# Nanobody mutations against a DUF4351 domain-containing protein

The target is a DUF4351 domain-containing protein from Nostocaceae, and the sequence used here may be a single domain of it. The site is largely helical, with some loop residues, and mixes charged and polar side chains with leucines.

Target sequence: MHIVTNWMEEGIEQGRRQGFELGINRGIEREKKLIVHLIKKKLGTIDAELETQIISLNLNVVERLAEATFDFSTVEDLRNWLDNL

Starting nanobody: QVQLQESGGGLVQAGGSLRLSCAKSGRTSSIGVMGWFRQAPGKEREFVAAISWSDDSTNYADSVKGRFTILRDKGMNTAYLQMNSLEPEDTAVYYCAAAFKGSDVPRKYVFWGQGTQVTVSS

Numbering runs sequentially along each chain and follows no antibody scheme. Structures and outcomes alike come from computational prediction, with nothing measured.

In the starting model, the binder's CDR1 forms salt bridges from R27 to target E49 and D83, and a hydrogen bond from S29 to D83. In CDR3, F100 rests against target E49, T52 and Q53, K101 reaches D83 and L85, and G102 and D104 pair with the backbone of N58 and S56, respectively. This design is the first lead.

## G102T

With G102T, the binder likely ranks below the current lead. Binder G102 makes a backbone-to-backbone hydrogen bond with target N58, whereas the threonine candidate has no reliable pose. A branched side chain may crowd this close approach or restrict the backbone angles available to glycine. G102 stays.

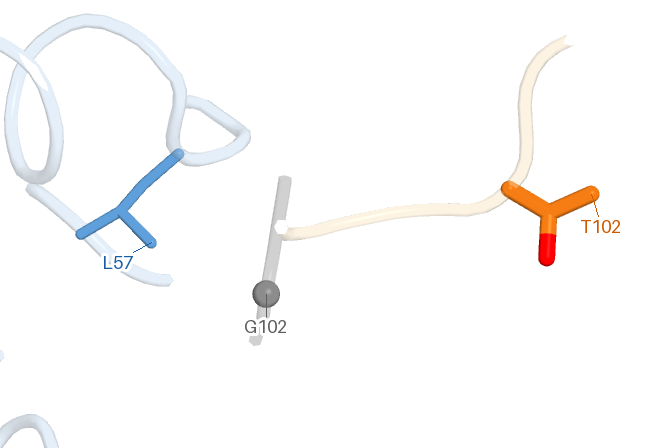
G102T overlaid on the earlier design's pose near target L57, with the old side chain gray, the new one orange and target residues blue. The close-ups each come from a single predicted structure, whose polar contacts are dashed; the text goes by what most predictions agree on, which may be fewer bonds.

## S29K/W53L

Under S29K/W53L, the interface is predicted to become stronger. In CDR1, S29 hydrogen-bonds to target D83 and lies against it; K29 keeps only the packing. Binder position 53, in CDR2, has no consistent target contact as tryptophan or leucine, and binder R27 loses its hydrogen bond to target Q53.

A lysine near an aspartate could be electrostatically helpful, but no salt bridge appears, and neither mutation can be credited alone. The pair becomes the current lead.

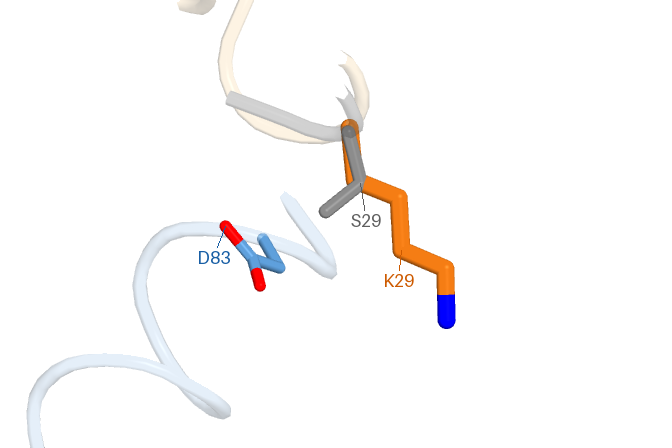
S29K shown with target D83.

## K29G

In silico, the K29G variant's affinity declines relative to the current lead. Binder K29 lies against target D83, which glycine only grazes. Lost contact, lost charge or a floppier CDR1 could each account for the drop. K29 is kept.

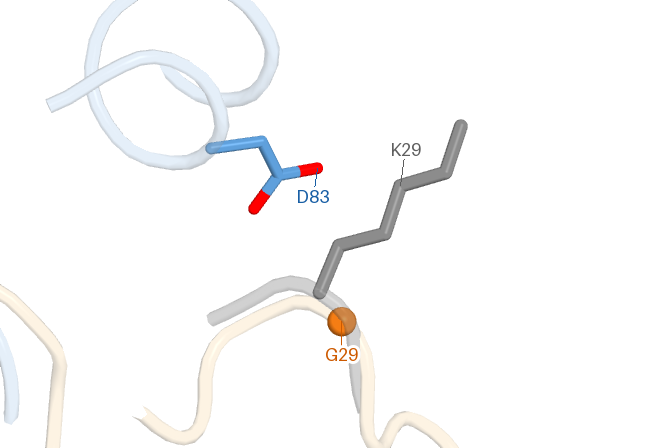
K29G shown with target D83.

## F111Q

Binding under F111Q is predicted to be about the same. The CDR3 phenylalanine rests on target E49, while glutamine finds no lasting contact, and binder R27 regains its hydrogen bond to target Q53. Either the ring contributes little or the two changes offset each other. The lead retains F111.

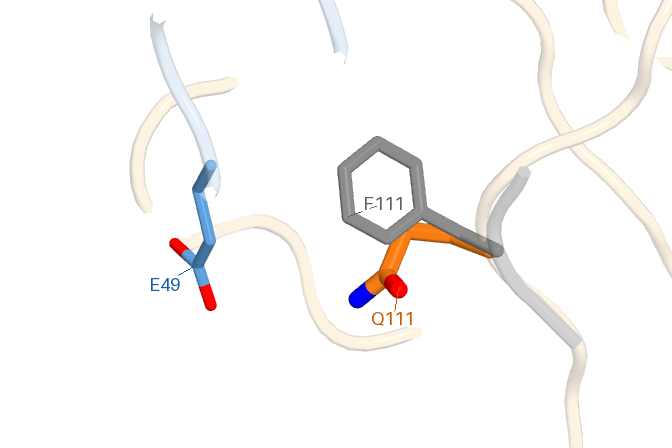
F111Q shown with target E49.

## G102N

Against the target, G102N makes for a much worse predicted binder. In place of glycine's backbone bond to target N58, the model offers no trustworthy pose. Asparagine tolerates many glycine-like backbone angles, so the result hints that room for a side chain is also limiting. The mutation is dropped.

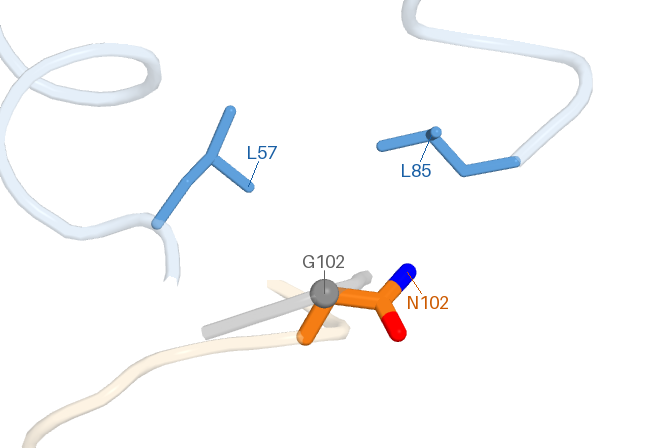
G102N shown with target L57 and L85.

## K101Y

With K101Y, the binder likely ranks far below the current lead. K101 in CDR3 donates a hydrogen bond to the backbone of target D83; the tyrosine candidate cannot be placed with confidence. A rigid, neutral ring may be a poor substitute for a flexible chain with a charged tip. K101 remains.

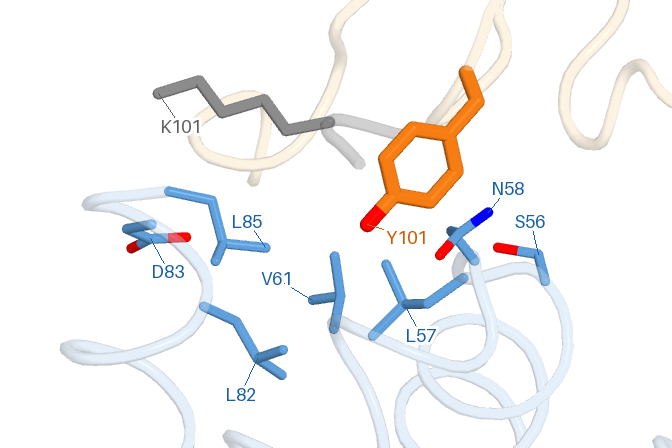
K101Y overlaid on the earlier design's pose, among target S56, L57, N58, V61, L82, D83 and L85.

## S30D

Under S30D, the modelled interface becomes much weaker. Binder S30 in CDR1 only brushes target Q53 and D83, yet aspartate leaves the pose unresolved. Adding bulk and negative charge beside D83 is a plausible cause. Serine is retained.

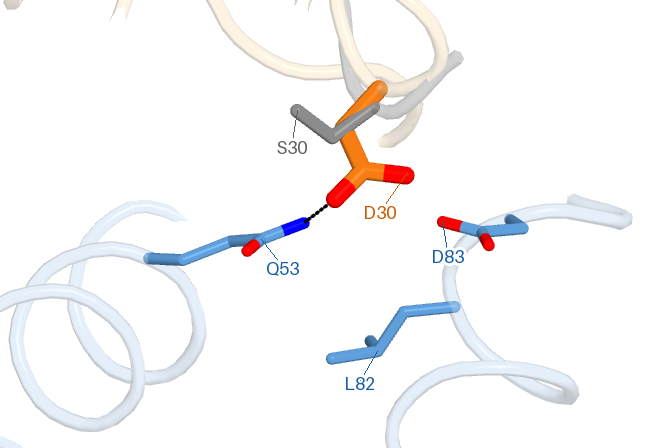
S30D shown with target Q53, L82 and D83.

## S103Y

In silico, the S103Y variant's affinity falls sharply relative to the current lead. Binder S103 makes glancing contact with target S56, L57 and N58, and tyrosine gives no dependable pose. Because position 103 lies between the backbone-pairing G102 and D104, a large ring may disturb that stretch of CDR3. S103 stays.

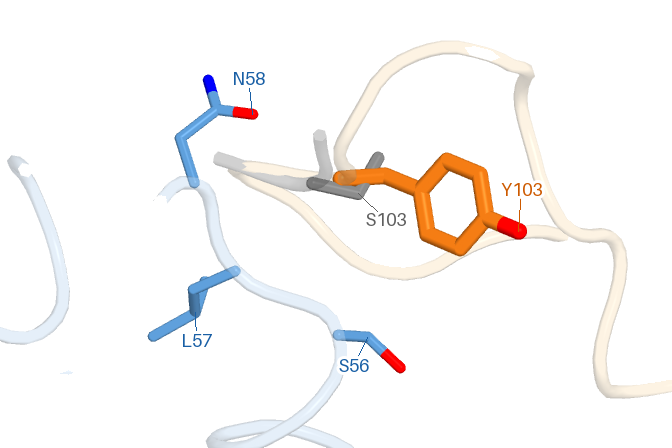
S103Y shown with target S56, L57 and N58.

## F100L

Binding under F100L is predicted to be greatly improved. In the current lead, binder F100 packs against target Q53; leucine keeps that contact and adds L57. The smaller, branched side chain may fit against the target's leucine in a way the flat ring cannot.

The change reaches beyond CDR3. Binder R27 gains a salt bridge to target E76 and a hydrogen bond to N80, and sheds its like-charge encounter with R79. Binder K108 now rests on target S56, while K101 loses its hydrogen bond to the D83 backbone. This suggests that the whole nanobody settles differently. F100L joins the lead.

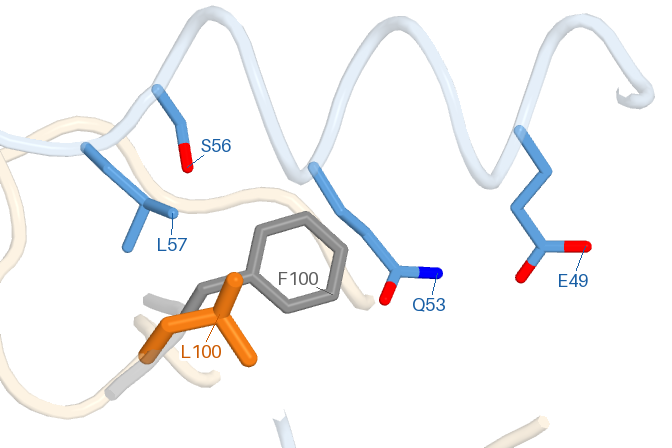
F100L shown with target E49, Q53, S56 and L57.

## V33T

Against the target, V33T makes for a better predicted binder. Neither valine nor threonine at this CDR1 position holds a target contact, but binder V110 now packs against target T52. Swapping a methyl for a hydroxyl may subtly reposition the loops, although the contacts do not establish how. V33T is carried forward.

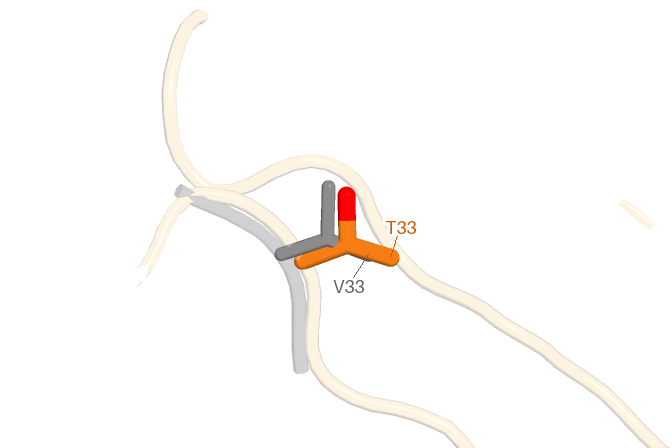
V33T, with no target residue close enough to be drawn.

## K101L

With K101L, the binder likely ranks far below the current lead. Lysine and leucine both lie against target L85. Binder G102 gains a hydrogen bond from its backbone to target N58, and D104 loses its packing on L57.

These small shifts do not readily explain so large a drop. Since tyrosine also fares badly here, lysine's charge or flexibility may matter more than its contacts reveal. K101 is kept.

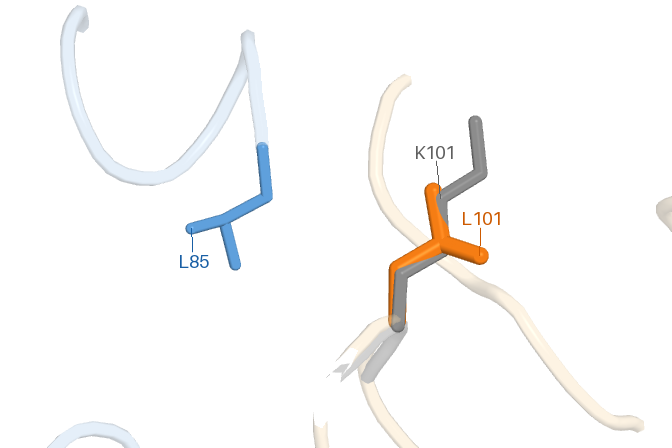
K101L shown with target L85.

## R27W/L100T

Under R27W/L100T, the interface is expected to become much weaker. In the lead, binder R27 forms salt bridges with target E76 and D83 and lies along R79, while L100 packs against Q53, L57 and L85. The candidate has no credible pose. Tryptophan cannot form salt bridges, and threonine is shorter and more polar than leucine, so either change could be responsible. Neither is adopted.

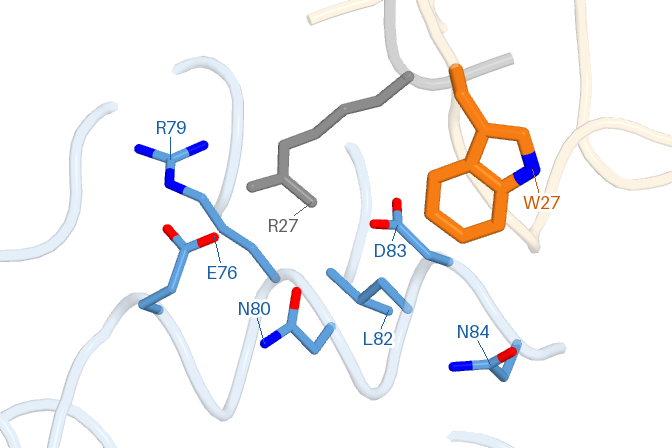
R27W overlaid on the earlier design's pose, near target E76, R79, N80, L82, D83 and N84.

## G102L

In silico, the G102L variant's affinity drops far below that of the current lead. The lead's backbone bond from G102 to target N58 again gives way to an uncertain pose. Threonine, asparagine and leucine differ in polarity and shape, which suggests that having a side chain of their size is the shared problem. Glycine remains.

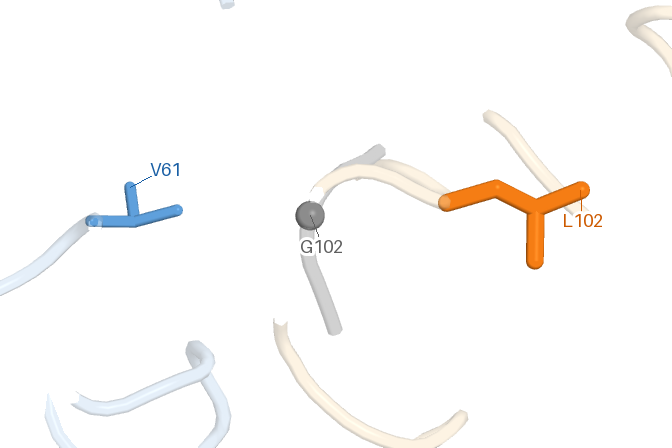
G102L overlaid on the earlier design's pose, near target V61.

## S30T

Binding under S30T is predicted to be impaired. In the current lead, binder S30 hydrogen-bonds to the backbone of target L82 and nestles against D83 and L85. Threonine preserves the hydrogen bond but loses both packing contacts, and binder V110 comes away from target T52. The extra methyl seems to spoil a snug fit. The lead keeps S30.

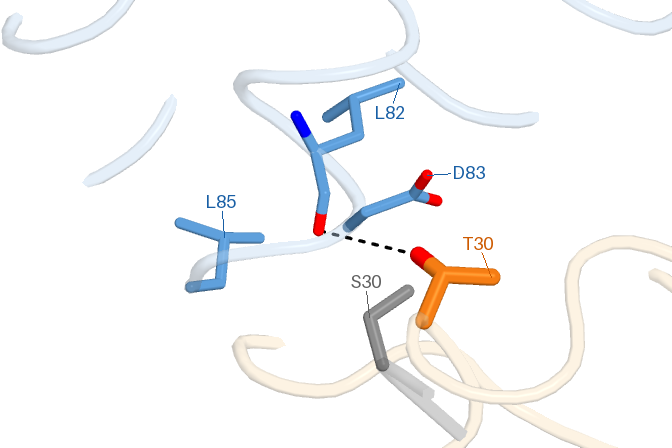
S30T shown with target L82, D83 and L85.

## S30M/D104S

Against the target, S30M/D104S makes for a much worse predicted binder, and no pose is well defined. Methionine lacks the hydroxyl that binder S30 offers the backbone of target L82, and needs more space.

In the lead's CDR3, D104 forms a salt bridge with target K32, hydrogen-bonds to N58, pairs backbones with S56 and packs against L57 and N58, despite the nearby negative charge of target E29. Serine would ease that repulsion but give up the salt bridge. The two mutations' effects cannot be separated, and both are discarded.

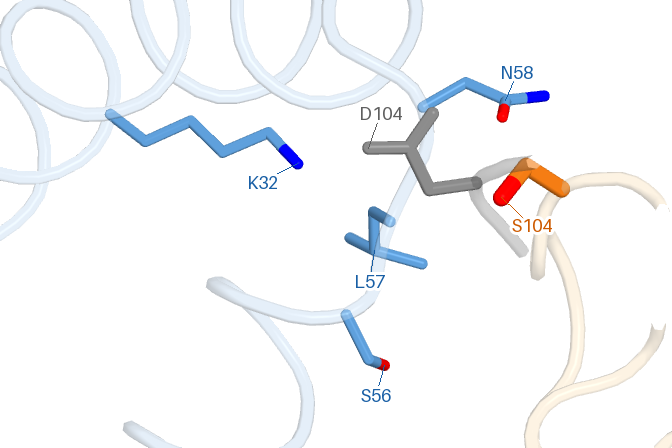
D104S shown with target K32, S56, L57 and N58.

## S30A/D104Y

With S30A/D104Y, the binder likely ranks far below the current lead. The model again settles on no convincing pose. Alanine is small but has no hydroxyl for the backbone of target L82, and tyrosine replaces the carboxylate facing target K32 with a bulky ring. Either loss could matter. The lead is unchanged.

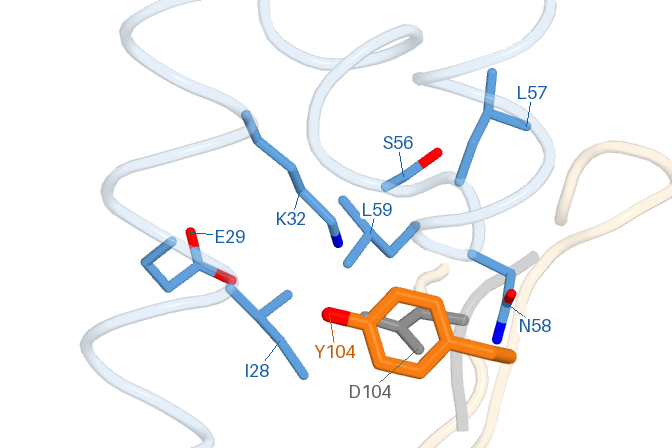
D104Y overlaid on the earlier design's pose, near target I28, E29, K32, S56, L57, N58 and L59.

## L100F

Under L100F, the computed interface becomes much weaker. Binder L100 touches target Q53, L57 and L85, whereas phenylalanine reaches only Q53. Binder R27 loses its E76 salt bridge and its packing on R79, leaving an unfavorable charge approach to that target arginine.

New hydrogen bonds from binder R27 to target Q53 and from the binder's Q1 backbone to target E49 apparently do not compensate, nor does relief of the repulsion between binder D104 and target E29. This reversal supports the link between L100 and the placement of R27. Leucine stays.

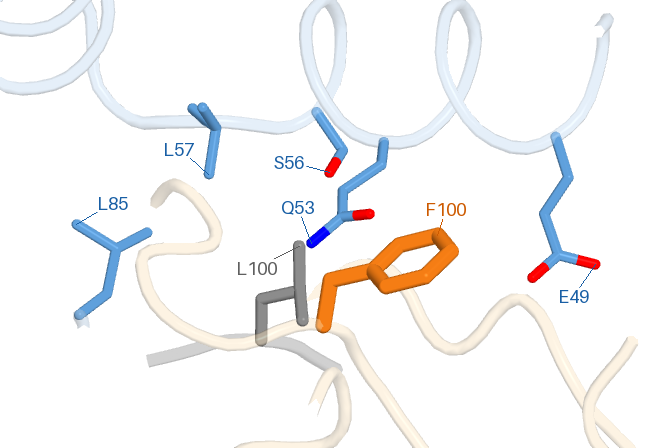
L100F shown with target E49, Q53, S56, L57 and L85.

## R27K/L100I

In silico, the R27K/L100I variant's affinity declines steeply relative to the current lead, with no reliable pose. Lysine keeps the charge but lacks the broad guanidinium group with which binder R27 engages target E76 and D83. Isoleucine branches closer to the backbone than L100 and may fit differently against target Q53, L57 and L85. Either substitution could be at fault, and neither is kept.

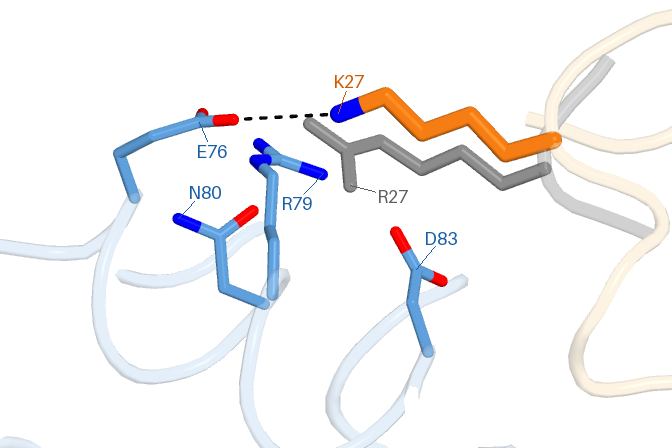
R27K shown with target E76, R79, N80 and D83.

## The final design

The best design carries S29K/V33T/W53L/F100L. It has a confidently modelled interface and is predicted to bind far better than the starting nanobody.

Final sequence: QVQLQESGGGLVQAGGSLRLSCAKSGRTKSIGTMGWFRQAPGKEREFVAAISLSDDSTNYADSVKGRFTILRDKGMNTAYLQMNSLEPEDTAVYYCAAALKGSDVPRKYVFWGQGTQVTVSS

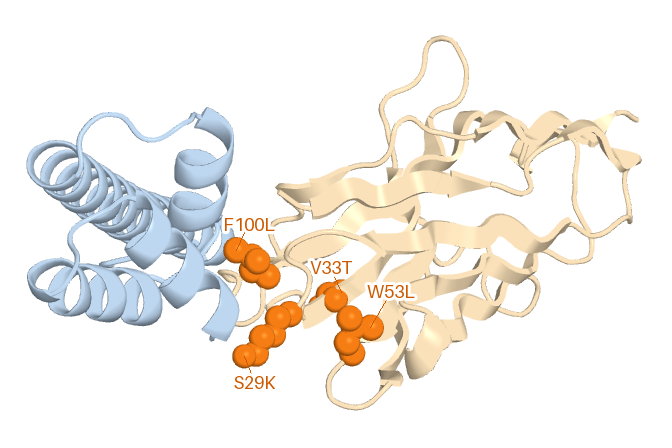
The final complex, with the target pale blue, the binder pale orange and side chains that differ from the start shown as orange spheres.

## What the target wants from a binder

In CDR3, the predictions favor leucine over phenylalanine at position 100, packed against target Q53, L57 and L85. They favor lysine over leucine or tyrosine at 101, beside L85, and glycine at 102 for backbone pairing with N58. Bulk at 102 or 103 is best avoided. D104 links target K32 to the S56–N58 stretch, though it is only replaced alongside another mutation.

In CDR1, the models favor a small hydroxyl at position 30 for the backbone of target L82, with serine preferred to threonine or aspartate. R27 bridges target E76 and D83, but its own contribution is likewise never isolated. Lysine, which ends up hydrogen-bonded to target N84, is preferred to glycine at 29, and threonine to valine at 33, probably through an indirect effect.

At the margin, binder K108, V110 and F111 rest on target S56, T52 and Q53, respectively, and position 111 tolerates glutamine in an earlier lead. Overall, the predictions favor compact side chains where the loops approach the target's backbone, complementary charges around them, and no large aromatic rings from positions 100 to 103.